Fitting a minibinder to a FeoA family protein

How does a small helical protein hold on to a surface where oily side chains, exposed backbone and charged groups lie side by side? The nonpolar parts offer something to bury, but any polar group that loses its water needs a new partner. That is the problem posed by a patch of strands and loops on our target, a FeoA family protein.

The target sequence is: MRSRAGIPPHAHPPILPICSMLLSELPTGALAHVAQLQTRSADLDEAALQRLAELGFLPGEPVQVVQRGPGGREPLAVMVGDALFALRLAEAVCIEVALDGAAKLAEGQA

The starting minibinder, 66 residues long, is: DNLIKRFILQNKEVLKDVFSEEIKKLKKEGLKGEELKEELIKEYEDFFSIFSKEIREFIVDEILKD

Folding the sequences together gives this model.
């Protein structure tokens, strides 16, 4: 919904969090970018998130799940930048991503 | 090659953790050596599909080493 007047300051354009999803939910082969890291697993602490950031899982970095383990679960083979990593689901749920197609849709509004 | 070596060095602990239950299961079933390696790679065939046969075996050898 677009509005010119009367909108609360923190009301945002109708860009839904759905264009932002968890890396654990990203379809194999889909191109995305890292949006943020957040603790979403009791098994991961902030030191683990810091390691993910040090590996290159930083806002704006290109990311792709290139393969998965049995049943489409773990491990996830993930490209971030030019590097390949194996992640557990517990790690993947902590990595929020934005689909590149969603960004192109927003850009191509004519 | 450098990507593969970095993958192993940086991901060994994650892979050991993820594979640990399956490895325990296969050992309990009596599998060891090459049979264990073959069955682990088969169970995770999709994941391993991004690697050549030689690299898959090298990854599994590194994981089982410790």
């Amino acid at each position: 919904m677009r509005s010119r007047a009367g909108i609360p300051p923190h009301a945002h354009p109708p860009i839904l969090p759905i264009c932002s999803m968890l890396l654990s939910e990203l379809p194999t082969g889909a191109l995305a970018h890292v949006a943020q890291l957040q603790t979403r697993s009791a098994d991961l602490d902030e030191a683990a998130l810091q390691r993910l950031a040090e590996l290159g899982f930083l806002p704006g970095e290109p990311v792709q799940v290139v393969q998965r383990g049995p049943g489409g679960r773990e491990p996830l083979a993930v490209m971030v930048g030019d590097a390949l990593f194996a992640l557990r689901l517990a790690e993947a749920v902590c990595i929020e991503v934005a689909l590149d197609g969603a960004a192109k849709l927003a850009e191509g509004q004519a | 090659d450098n990507l593969i070596k970095r993958f192993i060095l940086q991901n060994k602990e994650v892979l050991k953790d993820v594979f640990s239950e399956e490895i325990k299961k296969l050992k309990k079933e009596g599998l060891k050596g090459e049979e264990l390696k073959e069955e682990l790679i088969k169970e995770y065939e999709d994941f391993f599909s991004i690697f050549s046969k030689e690299i898959r075996e090298f990854i599994v050898d590194e994981i089982l080493k410790d």

All structures and changes in binding described here are computed, not measured.

In the starting model, the binder's first helix lays F7 against target L84 and F85, while N11 hydrogen bonds to the backbone of target A86. Binder V14, L15, V18 and F19 cover the area around target P75 and A86, and binder D17 forms a salt bridge with target R88. The second helix contributes Y44, F47 and I50, followed by F51 in a loop. Each trial alters the best design so far, called the template, and is compared with it.

Trial 1 makes K37A, and the variant is predicted to engage the target about as strongly as the template does. Neither lysine nor alanine keeps a contact with the target from this spot in the second helix, which may be why losing the charge matters little. The template keeps K37.

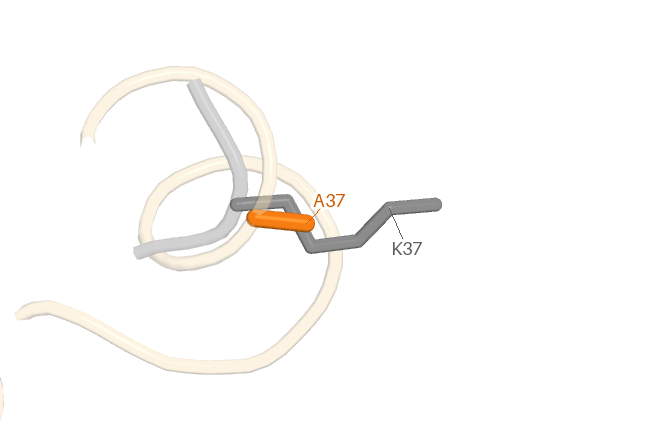
K37A, with no target residue near enough to draw; close-ups show the old side chain in gray, the new one in orange and any target residues in blue. Each close-up shows one of several predicted models, with close polar atoms joined by dashes; a bond that most other predictions lack is treated as absent in the text.

With L3F, Q10V, V18I and I50W in trial 2, the binder ends up far worse in predicted binding. Yet contacts grow: F3 reaches target L84, V10 settles against target F85, and W50 adds target V66 and L84 to its contact with Q67. Binder I18 keeps valine's partners, and binder S49 gains a hydrogen bond to target Q67. These contacts do not explain the loss, a reminder that more contact need not mean a better fit.

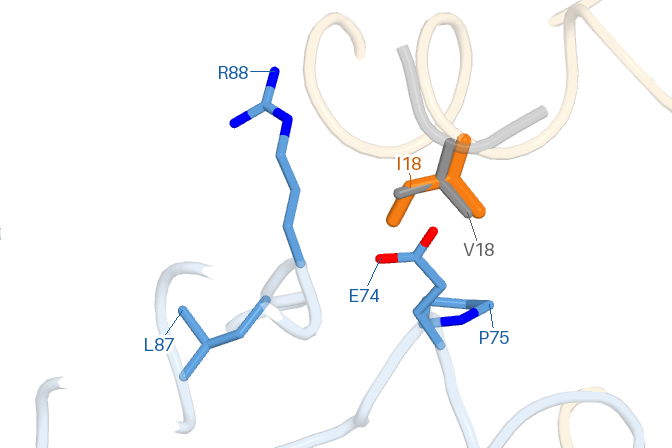
V18I beside target E74, P75, L87 and R88.

Trial 3 checks D46G, which looks like a wash in the model. This second-helix aspartate only grazes target Q67 and R68, as does the glycine. Despite the nearby arginine, the negative charge seems to contribute little. The template stays as it is.

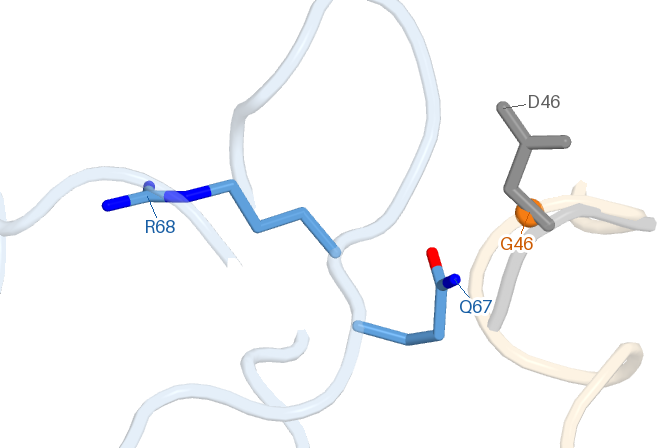
D46G near target Q67 and R68.

The L15V variant of trial 4 is expected to bind far less strongly. Leucine reaches from the first helix to target P75 and A86, whereas the variant cannot be placed on the target with confidence. Valine is also hydrophobic, but it is shorter and branches next to the backbone, so it may fail to span that gap.

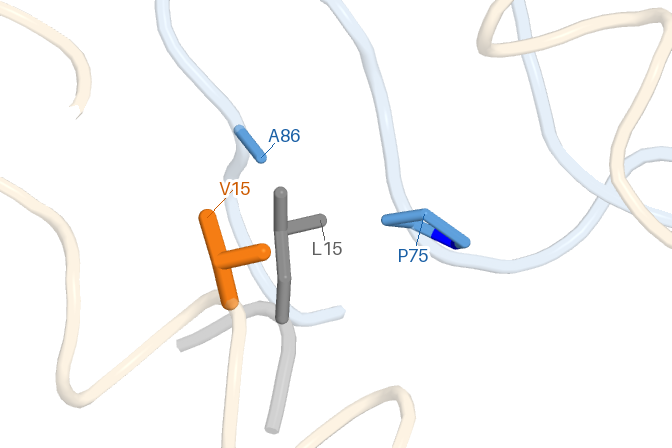
L15V with target P75 and A86.

Engineered into the template in trial 5, V14Q greatly loosens predicted binding. Valine nestles against target A86, L87 and R88, and with glutamine no reliable arrangement emerges. A plausible reason is that a longer, polar side chain fits poorly where a compact, nonpolar one lies close against the target.

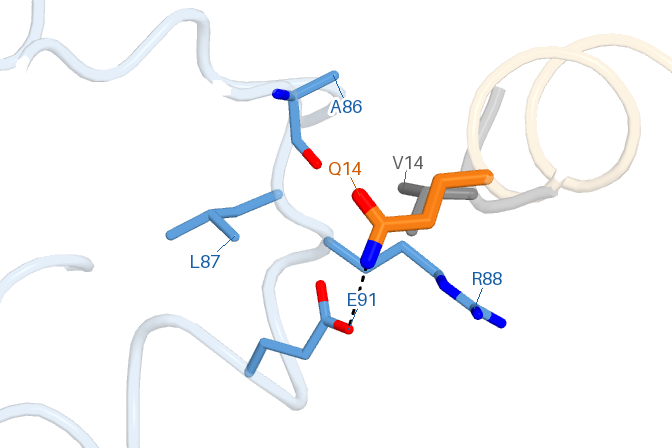
V14Q among target A86, L87, R88 and E91.

Trial 6 combines Q10S, E43Q, Y44V and D46T, and the modelled variant engages the target far less strongly than the template. Its placement is uncertain. Binder Q10, E43 and D46 only skim the target, while Y44 rests on target P70 and P75. Aromatic rings stack well on proline, making the lost tyrosine a natural suspect, though its effect is not isolated.

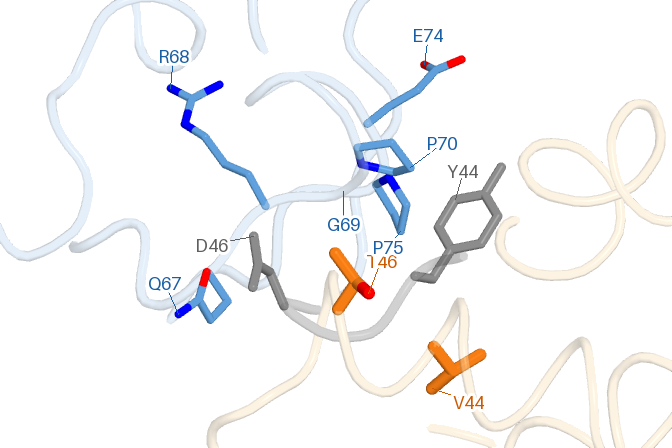
Y44V and D46T laid onto the template's pose, near target Q67, R68, P70 and P75.

As for N11H, V14M, D17E and D46H in trial 7, predicted binding ends up much worse, with no dependable model of the complex. The set disturbs the asparagine that bonds to target A86, the valine beside it and the aspartate paired with target R88. Hydrogen bonds are sensitive to distance and angle, so larger replacements could misalign this stretch, but the blame cannot be divided.

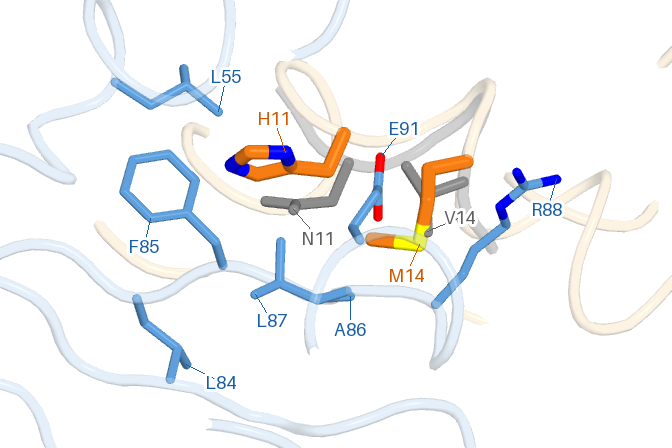
V14M and N11H laid onto the template's pose, near target F85, A86, L87 and R88.

Trial 8 checks L9R, V18T, E22S and E54K, and the computed result is an upgrade. Only position 18 is in steady contact, with threonine meeting target E74, P75 and R88 just as valine does. Its similar shape and added hydroxyl might suit those charged neighbours. The other substitutions, in the first and third helices, make the binder's net charge more positive. The contacts single out no cause, and all four pass into the new template.

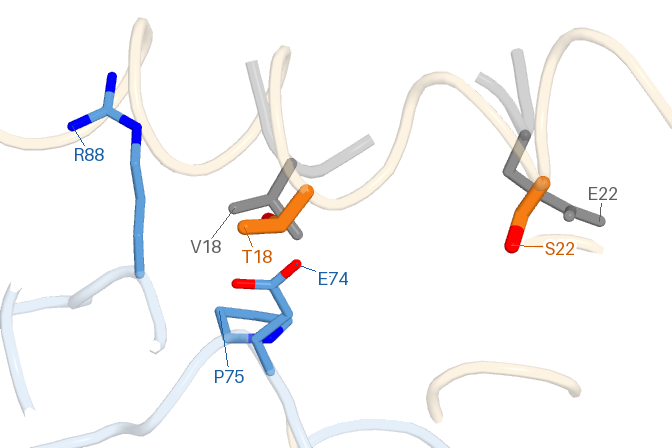
V18T and E22S, with target E74, P75 and R88.

The E29Q variant of trial 9 is expected to bind as strongly as this template. Both the acid and the amide sit clear of the target in the first helix, so there is no evident interaction to gain or lose. E29 stays.

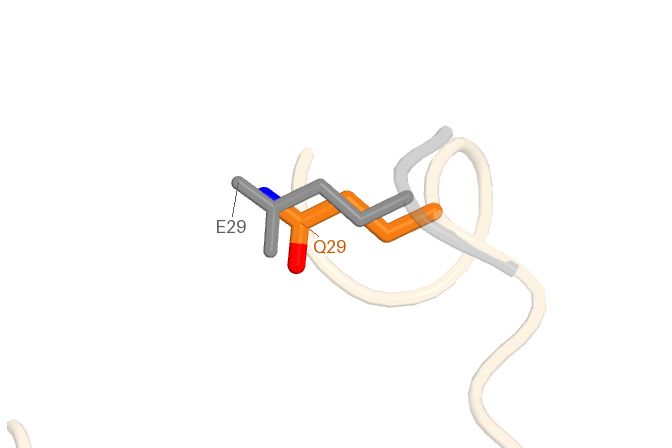
E29Q, with no target residue close enough to show.

Introduced together in trial 10, K5Y, R9E, T18V and K54E roughly preserve predicted binding. Binder positions 5, 9 and 54 remain off the interface, and V18 keeps threonine's partners. Target A86 gains a contact with binder F47 and loses its contact with binder V14. Three of the positions changed in trial 8 can thus change again without clear cost, at least in this combination. The template is retained.

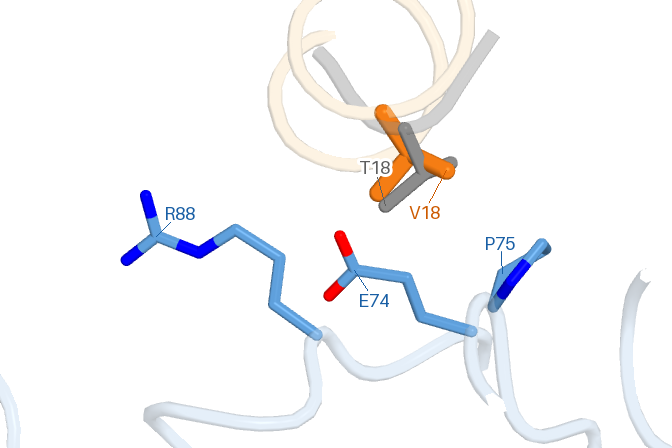
T18V beside target E74, P75 and R88.

Trial 11 brings F7I, N11E, Y44L and D46P, and the variant is predicted to engage the target far more weakly. It finds no convincing position. The binder gives up rings that cover target L84, F85, P70 and P75, along with the amide that bonds to target A86. Proline can also disrupt the second helix because it lacks a backbone NH. Any of these could contribute.

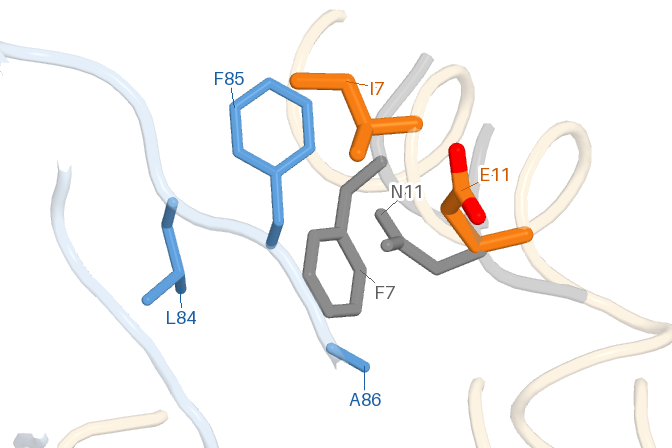
F7I and N11E laid onto the template's pose, with target L84, F85 and A86.

With T18V alone in trial 12, the binder ends up binding about as well as before in the model. Valine still meets target E74 and P75, though here it loses R88. The hydroxyl therefore seems dispensable, and V18T is unlikely to explain the gain in trial 8 by itself. The template keeps T18.

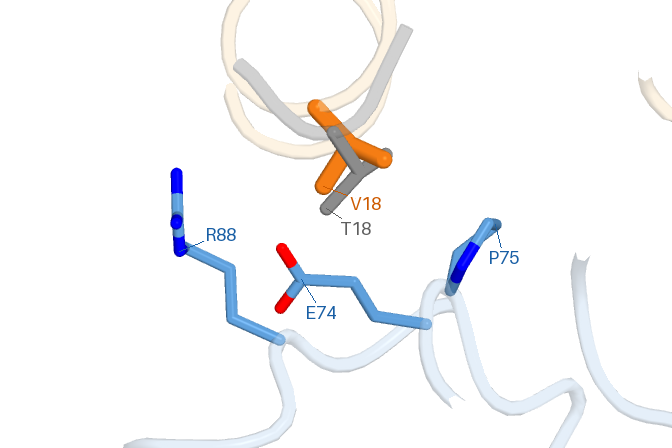
T18V with target E74, P75 and R88.

Trial 13 checks E13R, L15K, Y44A and S49T, which the model treats as a major downgrade, leaving the binding geometry unresolved. Binder E13 and S49 are peripheral, but L15 and Y44 both lean on target P75. Putting a charge in the leucine's nonpolar site and cutting away the tyrosine ring are both plausible causes.

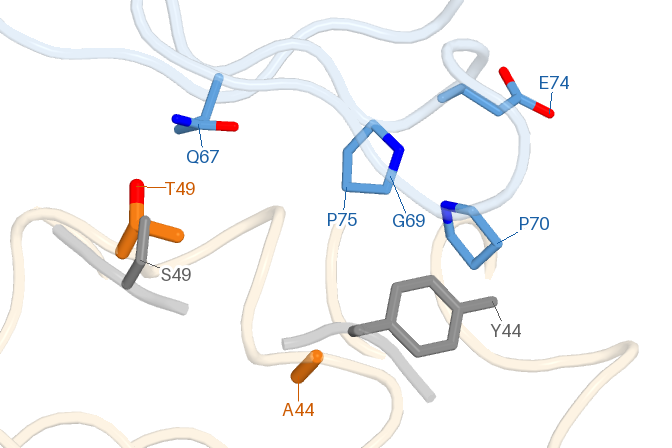
Y44A and S49T laid onto the template's pose, near target Q67, P70 and P75.

The variant carrying T18V, F19M, K28R and E43D in trial 14 is expected to bind about as strongly as the template. Binder F19 rests against target P75, which methionine only brushes. V18 retains threonine's partners, position 28 stays out of contact, and position 43 still skims target P70. The ring at 19 appears replaceable in this setting, but nothing is carried forward.

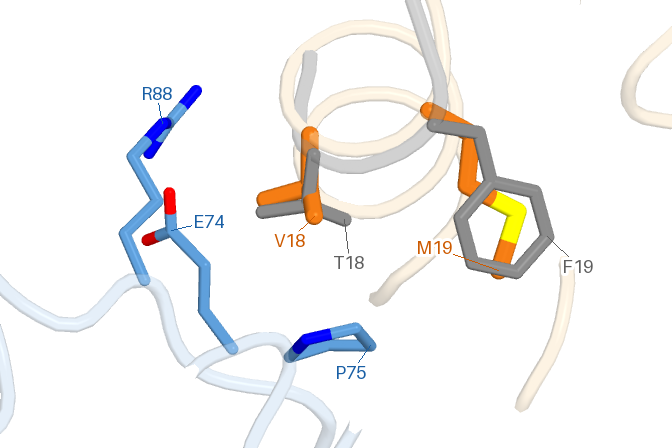
T18V and F19M beside target E74, P75 and R88.

Built into the template in trial 15, N11F, L15I, D17E and Y44N sharply loosen computed binding, and no trustworthy complex results. Phenylalanine's side chain cannot hydrogen bond to target A86, and asparagine offers target P70 and P75 much less surface than tyrosine. Even the conservative L15I and D17E alter branching and reach at the interface, so several losses may add up.

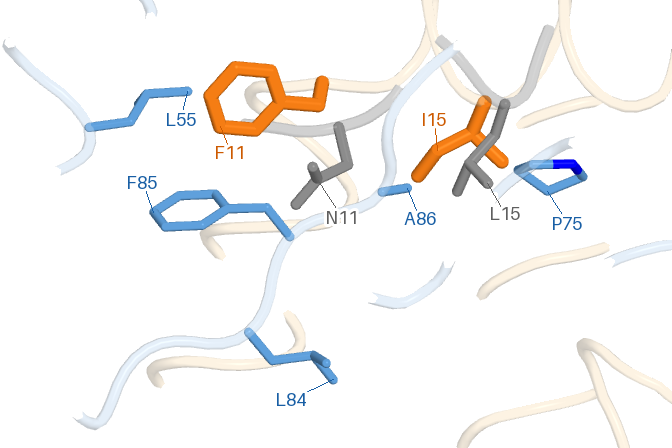
N11F and L15I laid onto the template's pose, near target P75, L84, F85 and A86.

Trial 16 makes D46R, F47Y, I50V and F51Y, and the modelled variant engages the target much less strongly, with no settled placement. In the template, F47 lies on target P75 and A77 while its backbone hydrogen bonds to that of target R68. Binder I50 and F51 cover target L84. Added hydroxyls may be costly to bury here, although the smaller valine or an arginine near target R68 could also hurt.

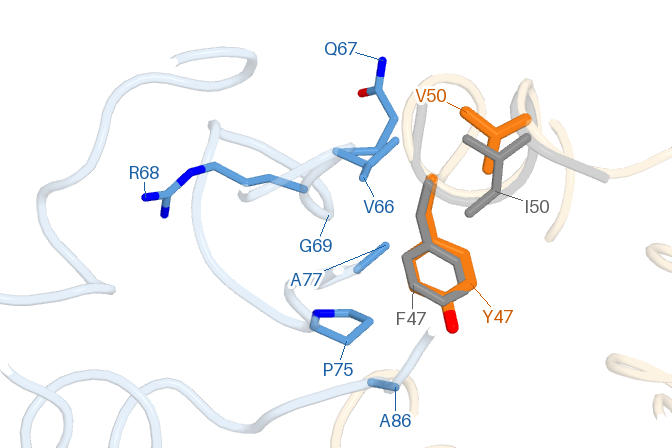
F47Y and I50V laid onto the template's pose, near target Q67, R68, P75 and A77.

As for L15I, Y44A, S49T and F51G in trial 17, predicted binding ends up far worse, and the binder's position is again in doubt. Alanine and glycine remove rings that contact target P70, P75 and L84, while isoleucine reshapes the side chain facing target A86. Lost nonpolar packing is a reasonable reading of the group as a whole.

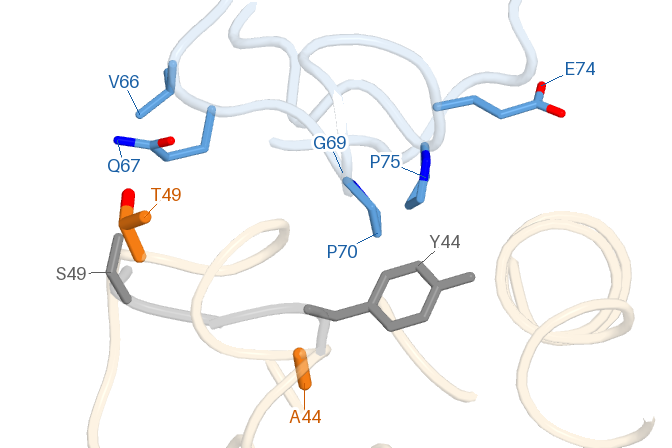
Y44A and S49T laid onto the template's pose, with target V66, Q67, P70 and P75.

Trial 18 checks S49Y, and the computed result is a large downgrade. Serine and tyrosine both make only glancing contact with target Q67 from the second helix, so the contacts leave the loss unexplained. A position at the rim evidently need not accept a bulky side chain.

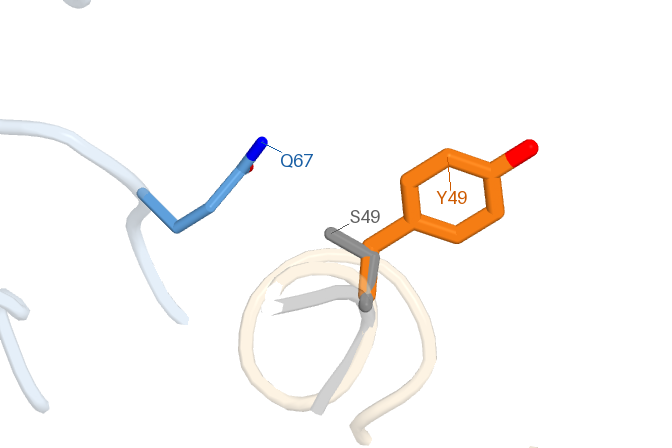
S49Y next to target Q67.

The F58L variant of trial 19 is expected to bind more strongly. Neither residue maintains contact with the target from this position in the third helix. Leucine might adjust how the binder's own helices pack, but the interface offers no direct explanation. The substitution is kept.

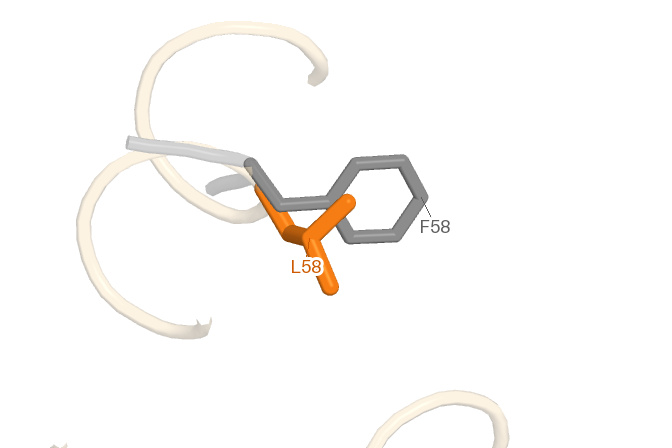
F58L, with no target residue within drawing range.

The best design overall carries L9R, V18T, E22S, E54K and F58L. It is predicted to bind far better than the starting design, through a confidently modelled interface that closely resembles the original.

Its sequence is: DNLIKRFIRQNKEVLKDTFSESIKKLKKEGLKGEELKEELIKEYEDFFSIFSKKIRELIVDEILKD

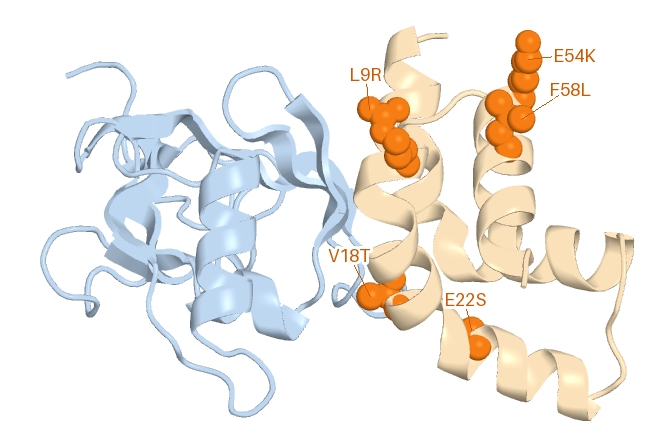
The final complex, with the target in pale blue, the binder in pale orange and the side chains that differ from the start as orange spheres.

For this target, the predictions favor a closely fitted nonpolar face with well-placed polar links. The clearest evidence is for compact valine at binder position 14, against target A86, L87 and R88, and for leucine at 15, against target A86. The modelled interface also uses binder F7 and F51 on target L84, I50 on target Q67 and L84, Y44 on target P70 and P75, and F47 on target P75 and A77. Its polar links run from binder N11 to the backbone of target A86, from binder D17 to target R88, and between the backbones of binder F47 and target R68. Keeping these residues looks prudent, though they are only ever changed in groups.

There is more freedom at binder position 18, where valine and threonine both serve, and at 29, 37 and 46. Positions away from the target deserve attention too, as leucine at 58 shows. The predictions argue against a longer polar side chain at 14, a shorter branched one at 15, a bulky ring at 49, and combinations that strip the aromatic cover from the target's prolines and strands.